# Minibinder variants against a NadR/Ttd14 AAA domain protein

The target was a NadR/Ttd14 AAA domain-containing protein from Alphaproteobacteria. Its site combined a helix and the loop leading into it with a second stretch of loop and helix, offering hydrophobic side chains, acidic groups and exposed backbone. Nothing here was measured; every structure and outcome was computed.

Target sequence: MRIAVTGTHGSGKTTLQEDFVDQHQAYEVVQEPYWELAQQGVMFAQQPSIDDFMEQLNHNLQSILSAEHEQDIIFDRCPLDFIAYLEVLSEREGAQWEPSGQLLVRIEKALAALDLIIFLPLSTPDEITAQIEEVELRHQTDERLKQIIRDDTLGMLELLPRLVELSGSRNQRTAALSKLIL

Starting binder, 64 residues in three helices: SRTLTGAQQADLEELAAHIMSRFSARVSEEKLEAAYQKAKYEMLEIGLDFAVFNKRHRELILAN

Folding the sequences together gives this model.
């Protein structure tokens, strides 16, 4: 299957992907765009920025769309992640993020090229605190992802592949994902 | 109401064509076109925001 995991930073995406691939060794992980771009020599601002998230969105779109014929692949993040970060940052800066029509078409095509989207919301109570950067951004992005996913604020989810929220322990989430690929 | 530039109109038409192609087997061309025109009108009354158009166009197609 072609899987993507969406969630704010520090939501447990990396742990889920590592545990899943340990049990399903045919699967390859595509690292989140931040790390792939950094490995290519891209320099990011020290503070979160709209331009940096737009670059990551464009990279994510290209990665998903170029791999649309590949199987047994799991992406760290999907376009929903970057939409949420962009909307949160735009609101903070008193701007409005306004995607072009072409960008919106690419976003839907990339989402439609996935077989399964896994959303990892933050737990309540959230037990991950003092060692996470951008704590306020982390929580605001989680709430924005919940709006995008649960309320379909983009209007794109009616024709998308299966989108599943996972919660519970590390082992419960890995077991749940293993069942969804059957 | 606002007037789109030629580039903005072409961009909107590309988005609209994509949306309508996804529903063309289930929804008449007349309904698809009416939904397009209504969503475009509503977007232009609020401000030029293609995300607003995208959501509204799909809602009008799926209505009823």
């Amino acid at each position: 299957m072609r899987i993507a995991v969406t969630g704010t930073h520090g939501s447990g995406k990396t742990t889920l992907q590592e545990d899943f691939v340990d049990q399903h060794q045919a699967y390859e992980v595509v690292q989140e765009p931040y790390w792939e771009l950094a490995q290519q020599g891209v320099m990011f601002a020290q503070q979160p920025s709209i331009d940096d998230f737009m670059e990551q969105l464009n990279h994510n779109l290209q990665s998903i769309l170029s791999a649309e014929h590949e199987q047994d692949i799991i992406f760290d993040r999907c376009p929903l992640d970057f939409i949420a970060y962009l909307e949160v940052l735009s609101e903070r800066e008193g701007a409005q993020w306004e995607p072009s029509g072409q960008l919106l078409v690419r976003i839907e095509k990339a989402l439609a090229a996935l077989d399964l989207i896994i959303f990892l919301p933050l737990s309540t109570p959230d037990e991950i605190t003092a060692q996470i950067e951008e704590v306020e951004l982390r929580h605001q992005t989680d709430e924005r992802l919940k709006q995008i996913i649960r309320d379909d604020t983009l209007g794109m989810l009616e024709l998308l592949p299966r989108l599943v929220e996972l919660s519970g322990s590390r082992n419960q989430r890995t077991a749940a994902l293993s069942k969804l690929i059957l | 109401s606002r007037t789109l530039t030629g580039a903005q109109q072409a961009d909107l038409e590309e988005l609209a064509a994509h949306i309508m192609s996804r529903f063309s087997a289930r929804v008449s061309e007349e309904k698809l076109e009416a939904a397009y025109q209504k969503a475009k009108y509503e977007m232009l009354e609020i401000g030029l925001d293609f995300a607003v158009f995208n959501k509204r166009h799909r809602e009008l197609i799926l209505a009823n």

The two halves of the site spanned target Glu98 to Lys109 and Asp151 to Leu159. All mutations were in the binder, and each design was built from and compared with the best one so far, called the reference.

## The helix 3 face and its surroundings

The first design combined R22K+F23M+D49V+F50Y. Binder Arg22 had formed a salt bridge with target Glu108 and, like Phe23, rested against target Leu159. Phe50 had covered target Ser100 and Gly101, while Asp49 had no stable partner. The complex was predicted to form far less readily, and no reliable pose emerged. Shortening Arg22 may have weakened its salt bridge, but the four effects could not be separated.

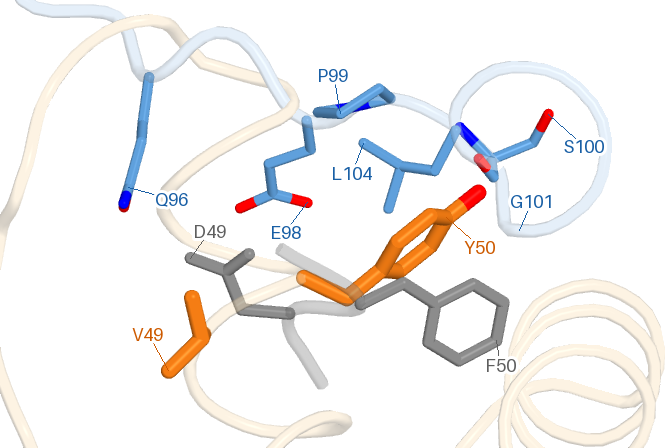
F50Y and D49V overlaid on the reference pose near target Glu98 to Gly101, with old side chains gray, new ones orange and target residues blue. Each close-up shows one of several predicted models, with close polar atoms joined by dashes; the text counts only contacts that most of the models share.

D49L changed only Asp49, in the binder loop before helix 3, which had no lasting target contact. Much of the predicted affinity was lost, and the binder could not be placed with confidence. Contacts did not explain this, though aspartate often stabilizes the start of a helix in a way that leucine and valine cannot.

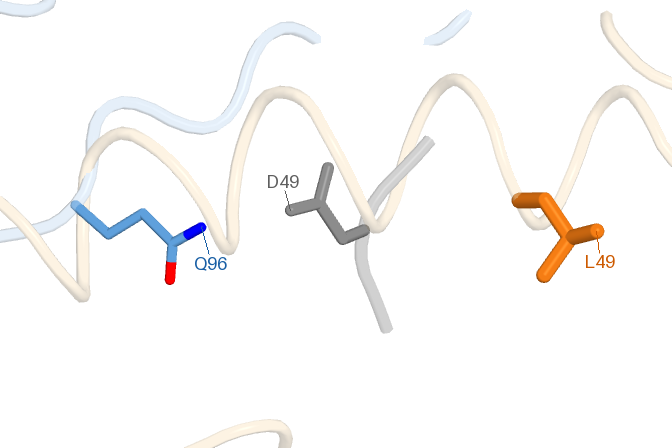
D49L overlaid on the reference pose beside target Gln96.

L62Y replaced a leucine near the end of helix 3 that had grazed target Glu158. The variant was modelled as a far worse binder than the reference, with no dependable pose. So slight a contact offered little explanation, although the larger ring may have fitted poorly.

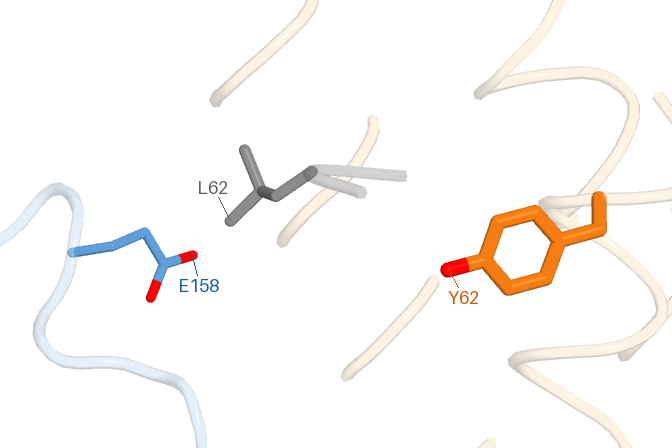
L62Y overlaid on the reference pose beside target Glu158.

A51L enlarged a helix 3 alanine lying just within reach of target Pro99 and Leu104. The predicted outcome was a large loss, again without a settled pose. There was probably too little room for leucine where the helix approached the target.

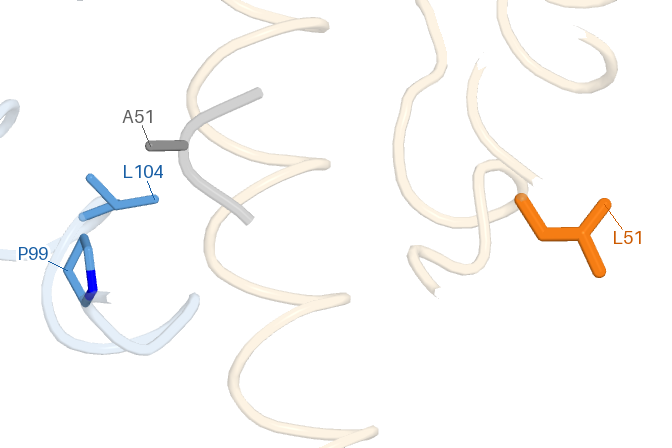
A51L overlaid on the reference pose near target Pro99 and Leu104.

I46Q put a polar side chain in place of a helix 2 isoleucine that had no consistent target contact. It made for a far better binder in the prediction and became the reference. Gln46 did not engage the target either, but binder Ala51 now sat against target Pro99. The benefit was presumably indirect, perhaps through the way helix 2 and the following loop positioned helix 3.

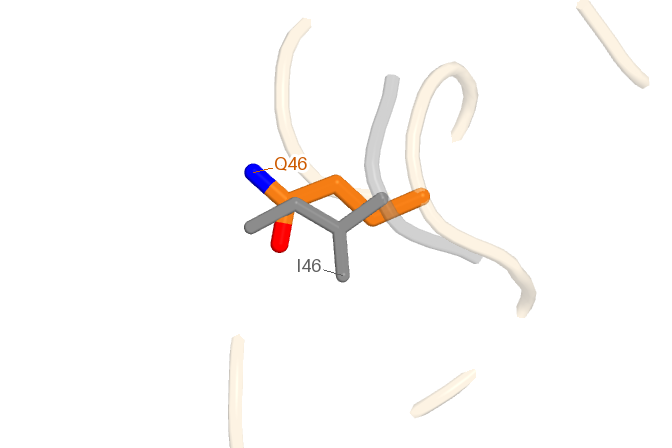
I46Q, with no target residue near enough to be drawn.

## Contacts along target Glu98 to Lys109

H18V+F50H altered both contacting helices. Binder His18 had lain against target Val105, Glu108 and Lys109, hydrogen bonding to Glu108, and Phe50 had touched target Ser100. The pair seemed to help predicted binding and was carried forward with I46Q. Val18 touched only Val105, whereas His50 hydrogen bonded to target Glu98 and the Pro99 backbone while covering Ser100 and Gly101. A polar ring plausibly suited this exposed loop. Elsewhere, binder Ala51 and Lys55 gained contacts, while Arg22 and Phe23 lost some.

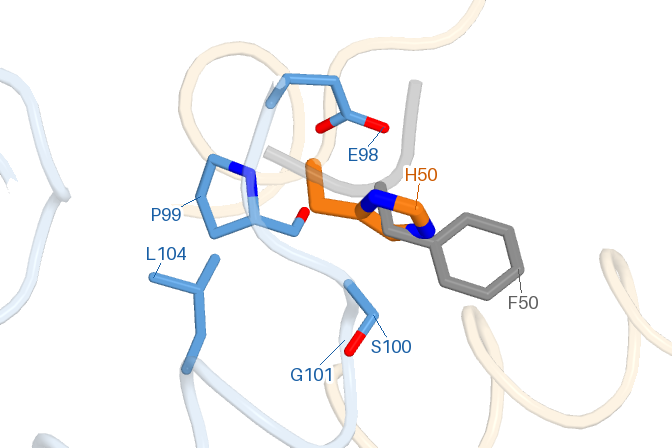
F50H among target Glu98, Pro99, Ser100, Gly101 and Leu104.

V18H restored histidine where the binder's valine had met target Val105. This complex was expected to form less readily, so Val18 stayed. His18 regained its hydrogen bond to target Glu108, but binder Glu14 lost its bond to target Gln102 and Leu15 left Val105. In this background, the larger residue may have unsettled the neighboring turn of helix 1.

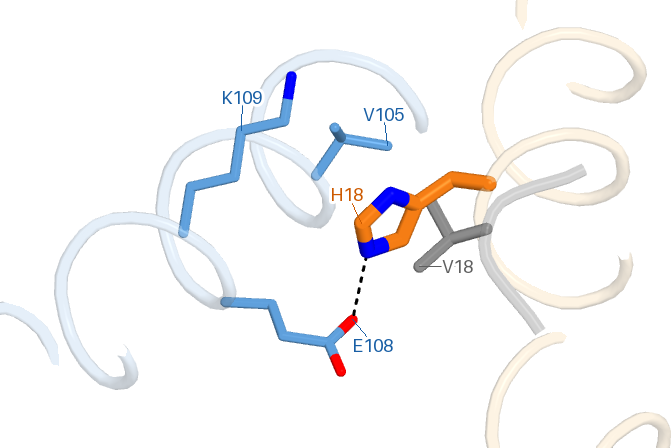
V18H facing target Val105, Glu108 and Lys109.

H50F reversed the other mutation, removing the histidine bonded to target Glu98 and Pro99. Predicted affinity was lost as a result. Phe50 touched only target Gly101, which suggested that the hydrogen bonds had been useful. Taken together, the two reversions indicated that Val18 and His50 each contributed to this reference.

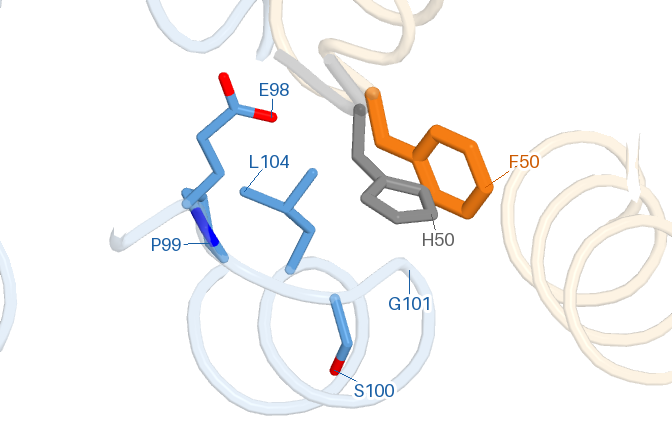
H50F beside target Glu98 to Gly101 and Leu104.

## Contacts across both halves of the site

F23Y+H50F paired the same removal of His50 with a change at binder Phe23, which by then had no regular target contact. The variant was predicted to be a far worse binder than the reference. Tyr23 reached target Leu159, but Phe50 made no hydrogen bonds and binder Ala51 left target Leu154. Since the drop exceeded that of H50F alone, tyrosine appeared to add a cost in this setting.

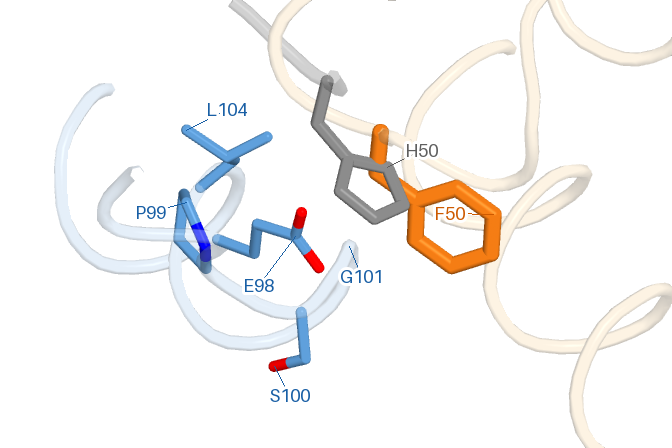
H50F from the double mutant, near target Glu98 to Gly101.

Next came V18H+F23Y+L48H+N54S. Binder Val18 had touched target Val105, Phe23 had lacked a partner, loop residue Leu48 had brushed target Glu98, and Asn54 had bonded to the backbone of target Leu154. Relative to the reference, the computed outcome was a gain, and all four mutations were carried forward.

His18 hydrogen bonded to target Glu108, and Tyr23 bonded to target Glu158 while resting on Leu159. Ser54 kept the Leu154 bond, and His48 made no steady contact. Binder Arg26 gained a salt bridge to Glu158 and Arg22 a bond to the Leu159 backbone, although His50 let go of Glu98. Closer engagement of helix 1 with the acidic residues may explain the gain. No single mutation could be credited, and the earlier showing of His18 and Tyr23 suggested that they depended on their companions.

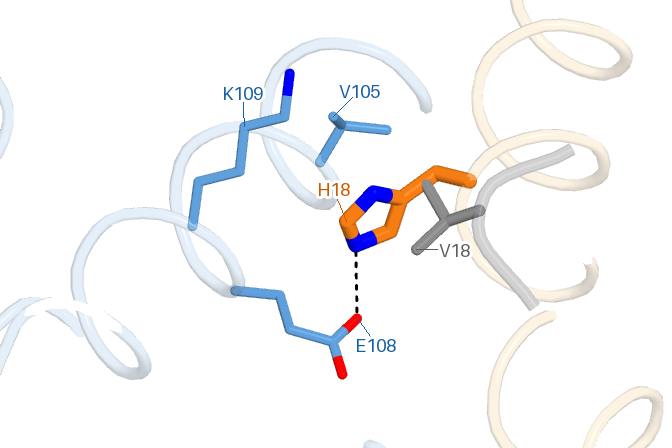
V18H from the four-mutation design, against target Val105, Glu108 and Lys109.

D11Y+H50R changed two binder residues lying over target Ser100 and Gly101. Asp11 had hydrogen bonded to the target backbone at Gly101 and Gln102, and His50 at Pro99. The pair made for a far worse predicted binder with no trustworthy pose. Asp11 probably capped the start of the target helix, a role tyrosine would fill poorly, though the long arginine could also have interfered.

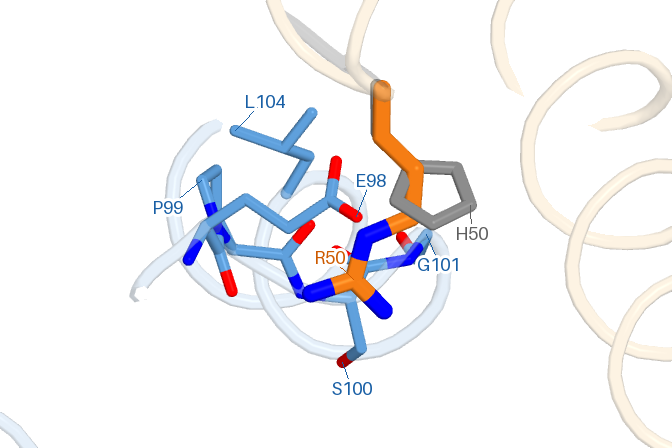
H50R overlaid on the reference pose near target Glu98 to Gly101.

R22S+Y23V+R26K+K55L replaced four polar contact residues. Binder Arg22 and Arg26 had formed salt bridges with target Glu108 and Glu158 respectively, Tyr23 had bonded to Glu158, and Lys55 to the backbone of target Asp152. The set seemed to hurt modelled binding badly. All three new helix 1 residues were disengaged, Leu55 only skimmed target Gly155, and binder Ser54 and Arg58 lost their bonds to the target backbone. The replacements likely lacked the reach or the hydrogen bond donors that this surface needed.

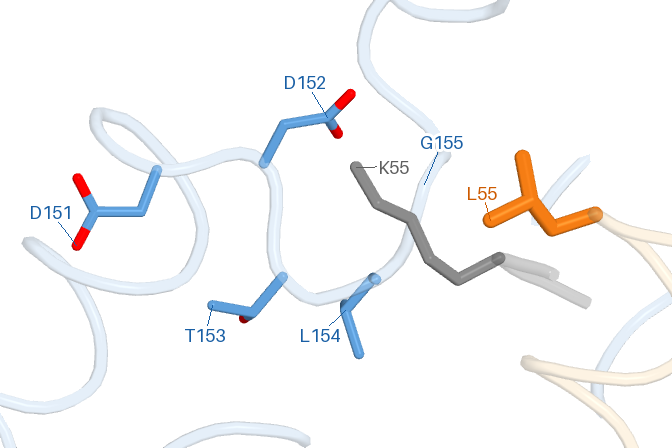
K55L beside the target loop from Asp151 to Gly155.

Y23L+R58V removed the tyrosine that had met target Glu158 and Leu159, along with a helix 3 arginine that had linked target Glu108 to the Gly155 backbone. The complex was predicted to form far less readily, and its arrangement was uncertain. Losing an arginine that spanned both halves of the site was a plausible cause, but Y23L may have shared the blame.

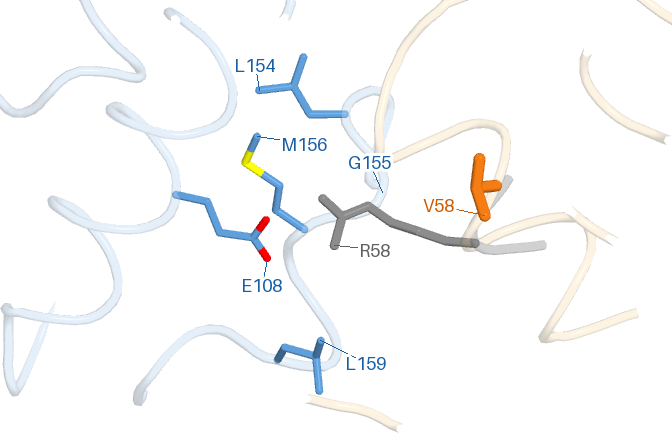
R58V overlaid on the reference pose among target Glu108, Gly155, Met156 and Leu159.

## The Ser100 edge and positions away from the target

In E29A+Y41K+H50F+H57F, only His50 had been in steady contact, bonding to the backbone of target Pro99 and covering Ser100 and Gly101. Predicted affinity was neither appreciably gained nor lost, and the reference was kept. Phe50 made only glancing contacts, and binder Tyr23 and Ser54 lost their hydrogen bonds to the target. His50 may have mattered less once its Glu98 bond had gone, or the other mutations may have compensated.

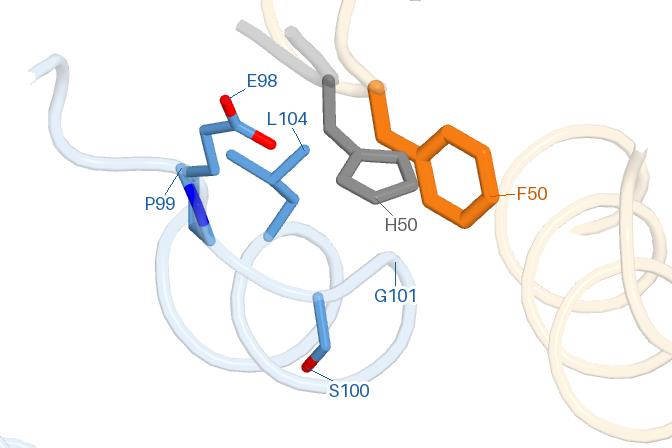
H50F from the four-mutation design, near target Pro99, Ser100, Gly101 and Leu104.

H50M alone replaced that histidine and its bond to target Pro99. The variant was computed to be about as good a binder as the reference and was not carried forward. Met50 still covered target Ser100 and Gly101, and binder Asp49 gained a bond to target Gln96, while Ser54 and Arg58 lost bonds to the target backbone. In this background, simple packing at position 50 apparently sufficed.

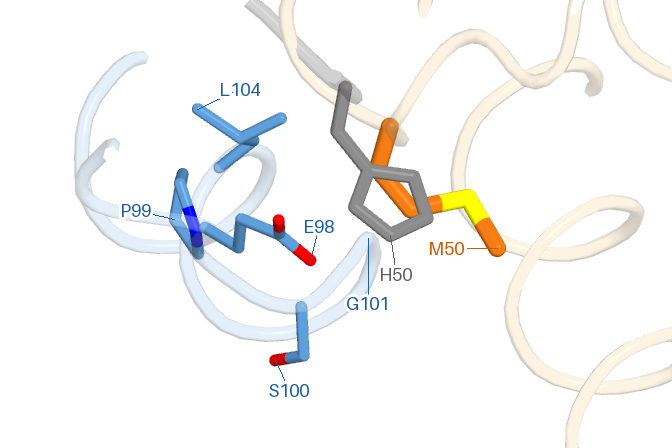
H50M beside target Glu98 to Gly101 and Leu104.

## The whole interface

The best design came from the V18H+F23Y+L48H+N54S step. It differed from the start by F23Y+I46Q+L48H+F50H+N54S and was predicted to bind far better.

Final sequence: SRTLTGAQQADLEELAAHIMSRYSARVSEEKLEAAYQKAKYEMLEQGHDHAVFSKRHRELILAN

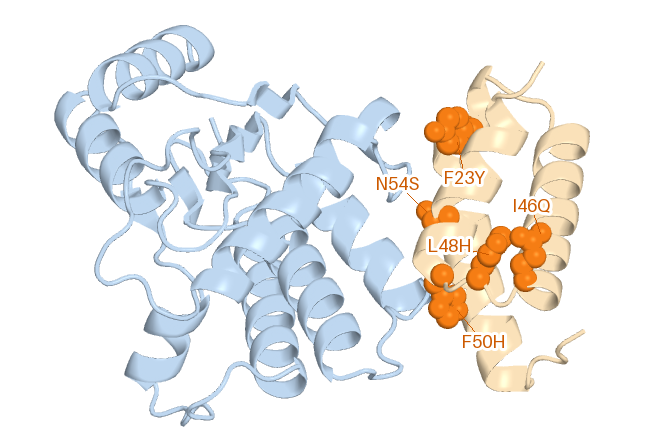
The final complex, with the target pale blue, the binder pale orange and side chains that differ from the start as orange spheres.

The predictions favored modest hydrophobic packing surrounded by polar contacts. On binder helix 1, this meant Asp11 at the target's Gly101 and Gln102 backbone, Leu15 against target Leu104 and Val105, and the long donors Arg22, Tyr23 and Arg26 facing target Glu108, Glu158 and Leu159. Position 18 suited valine or histidine, depending on the other mutations. On helix 3, they favored Ser54 or Asn54, together with Lys55, bonding to the target's loop backbone, and Arg58 joining the two halves of the site. Most of these roles were inferred from contacts or grouped mutations.

Binder position 50 preferred histidine while it reached target Glu98 and otherwise tolerated methionine. Away from the interface, glutamine was strongly preferred to isoleucine at 46. The predictions argued against bulk at Ala51, a hydrophobic replacement for Asp49, tyrosine at 62, and combinations that removed Asp11 or shortened the basic side chains facing the target's acids and backbone.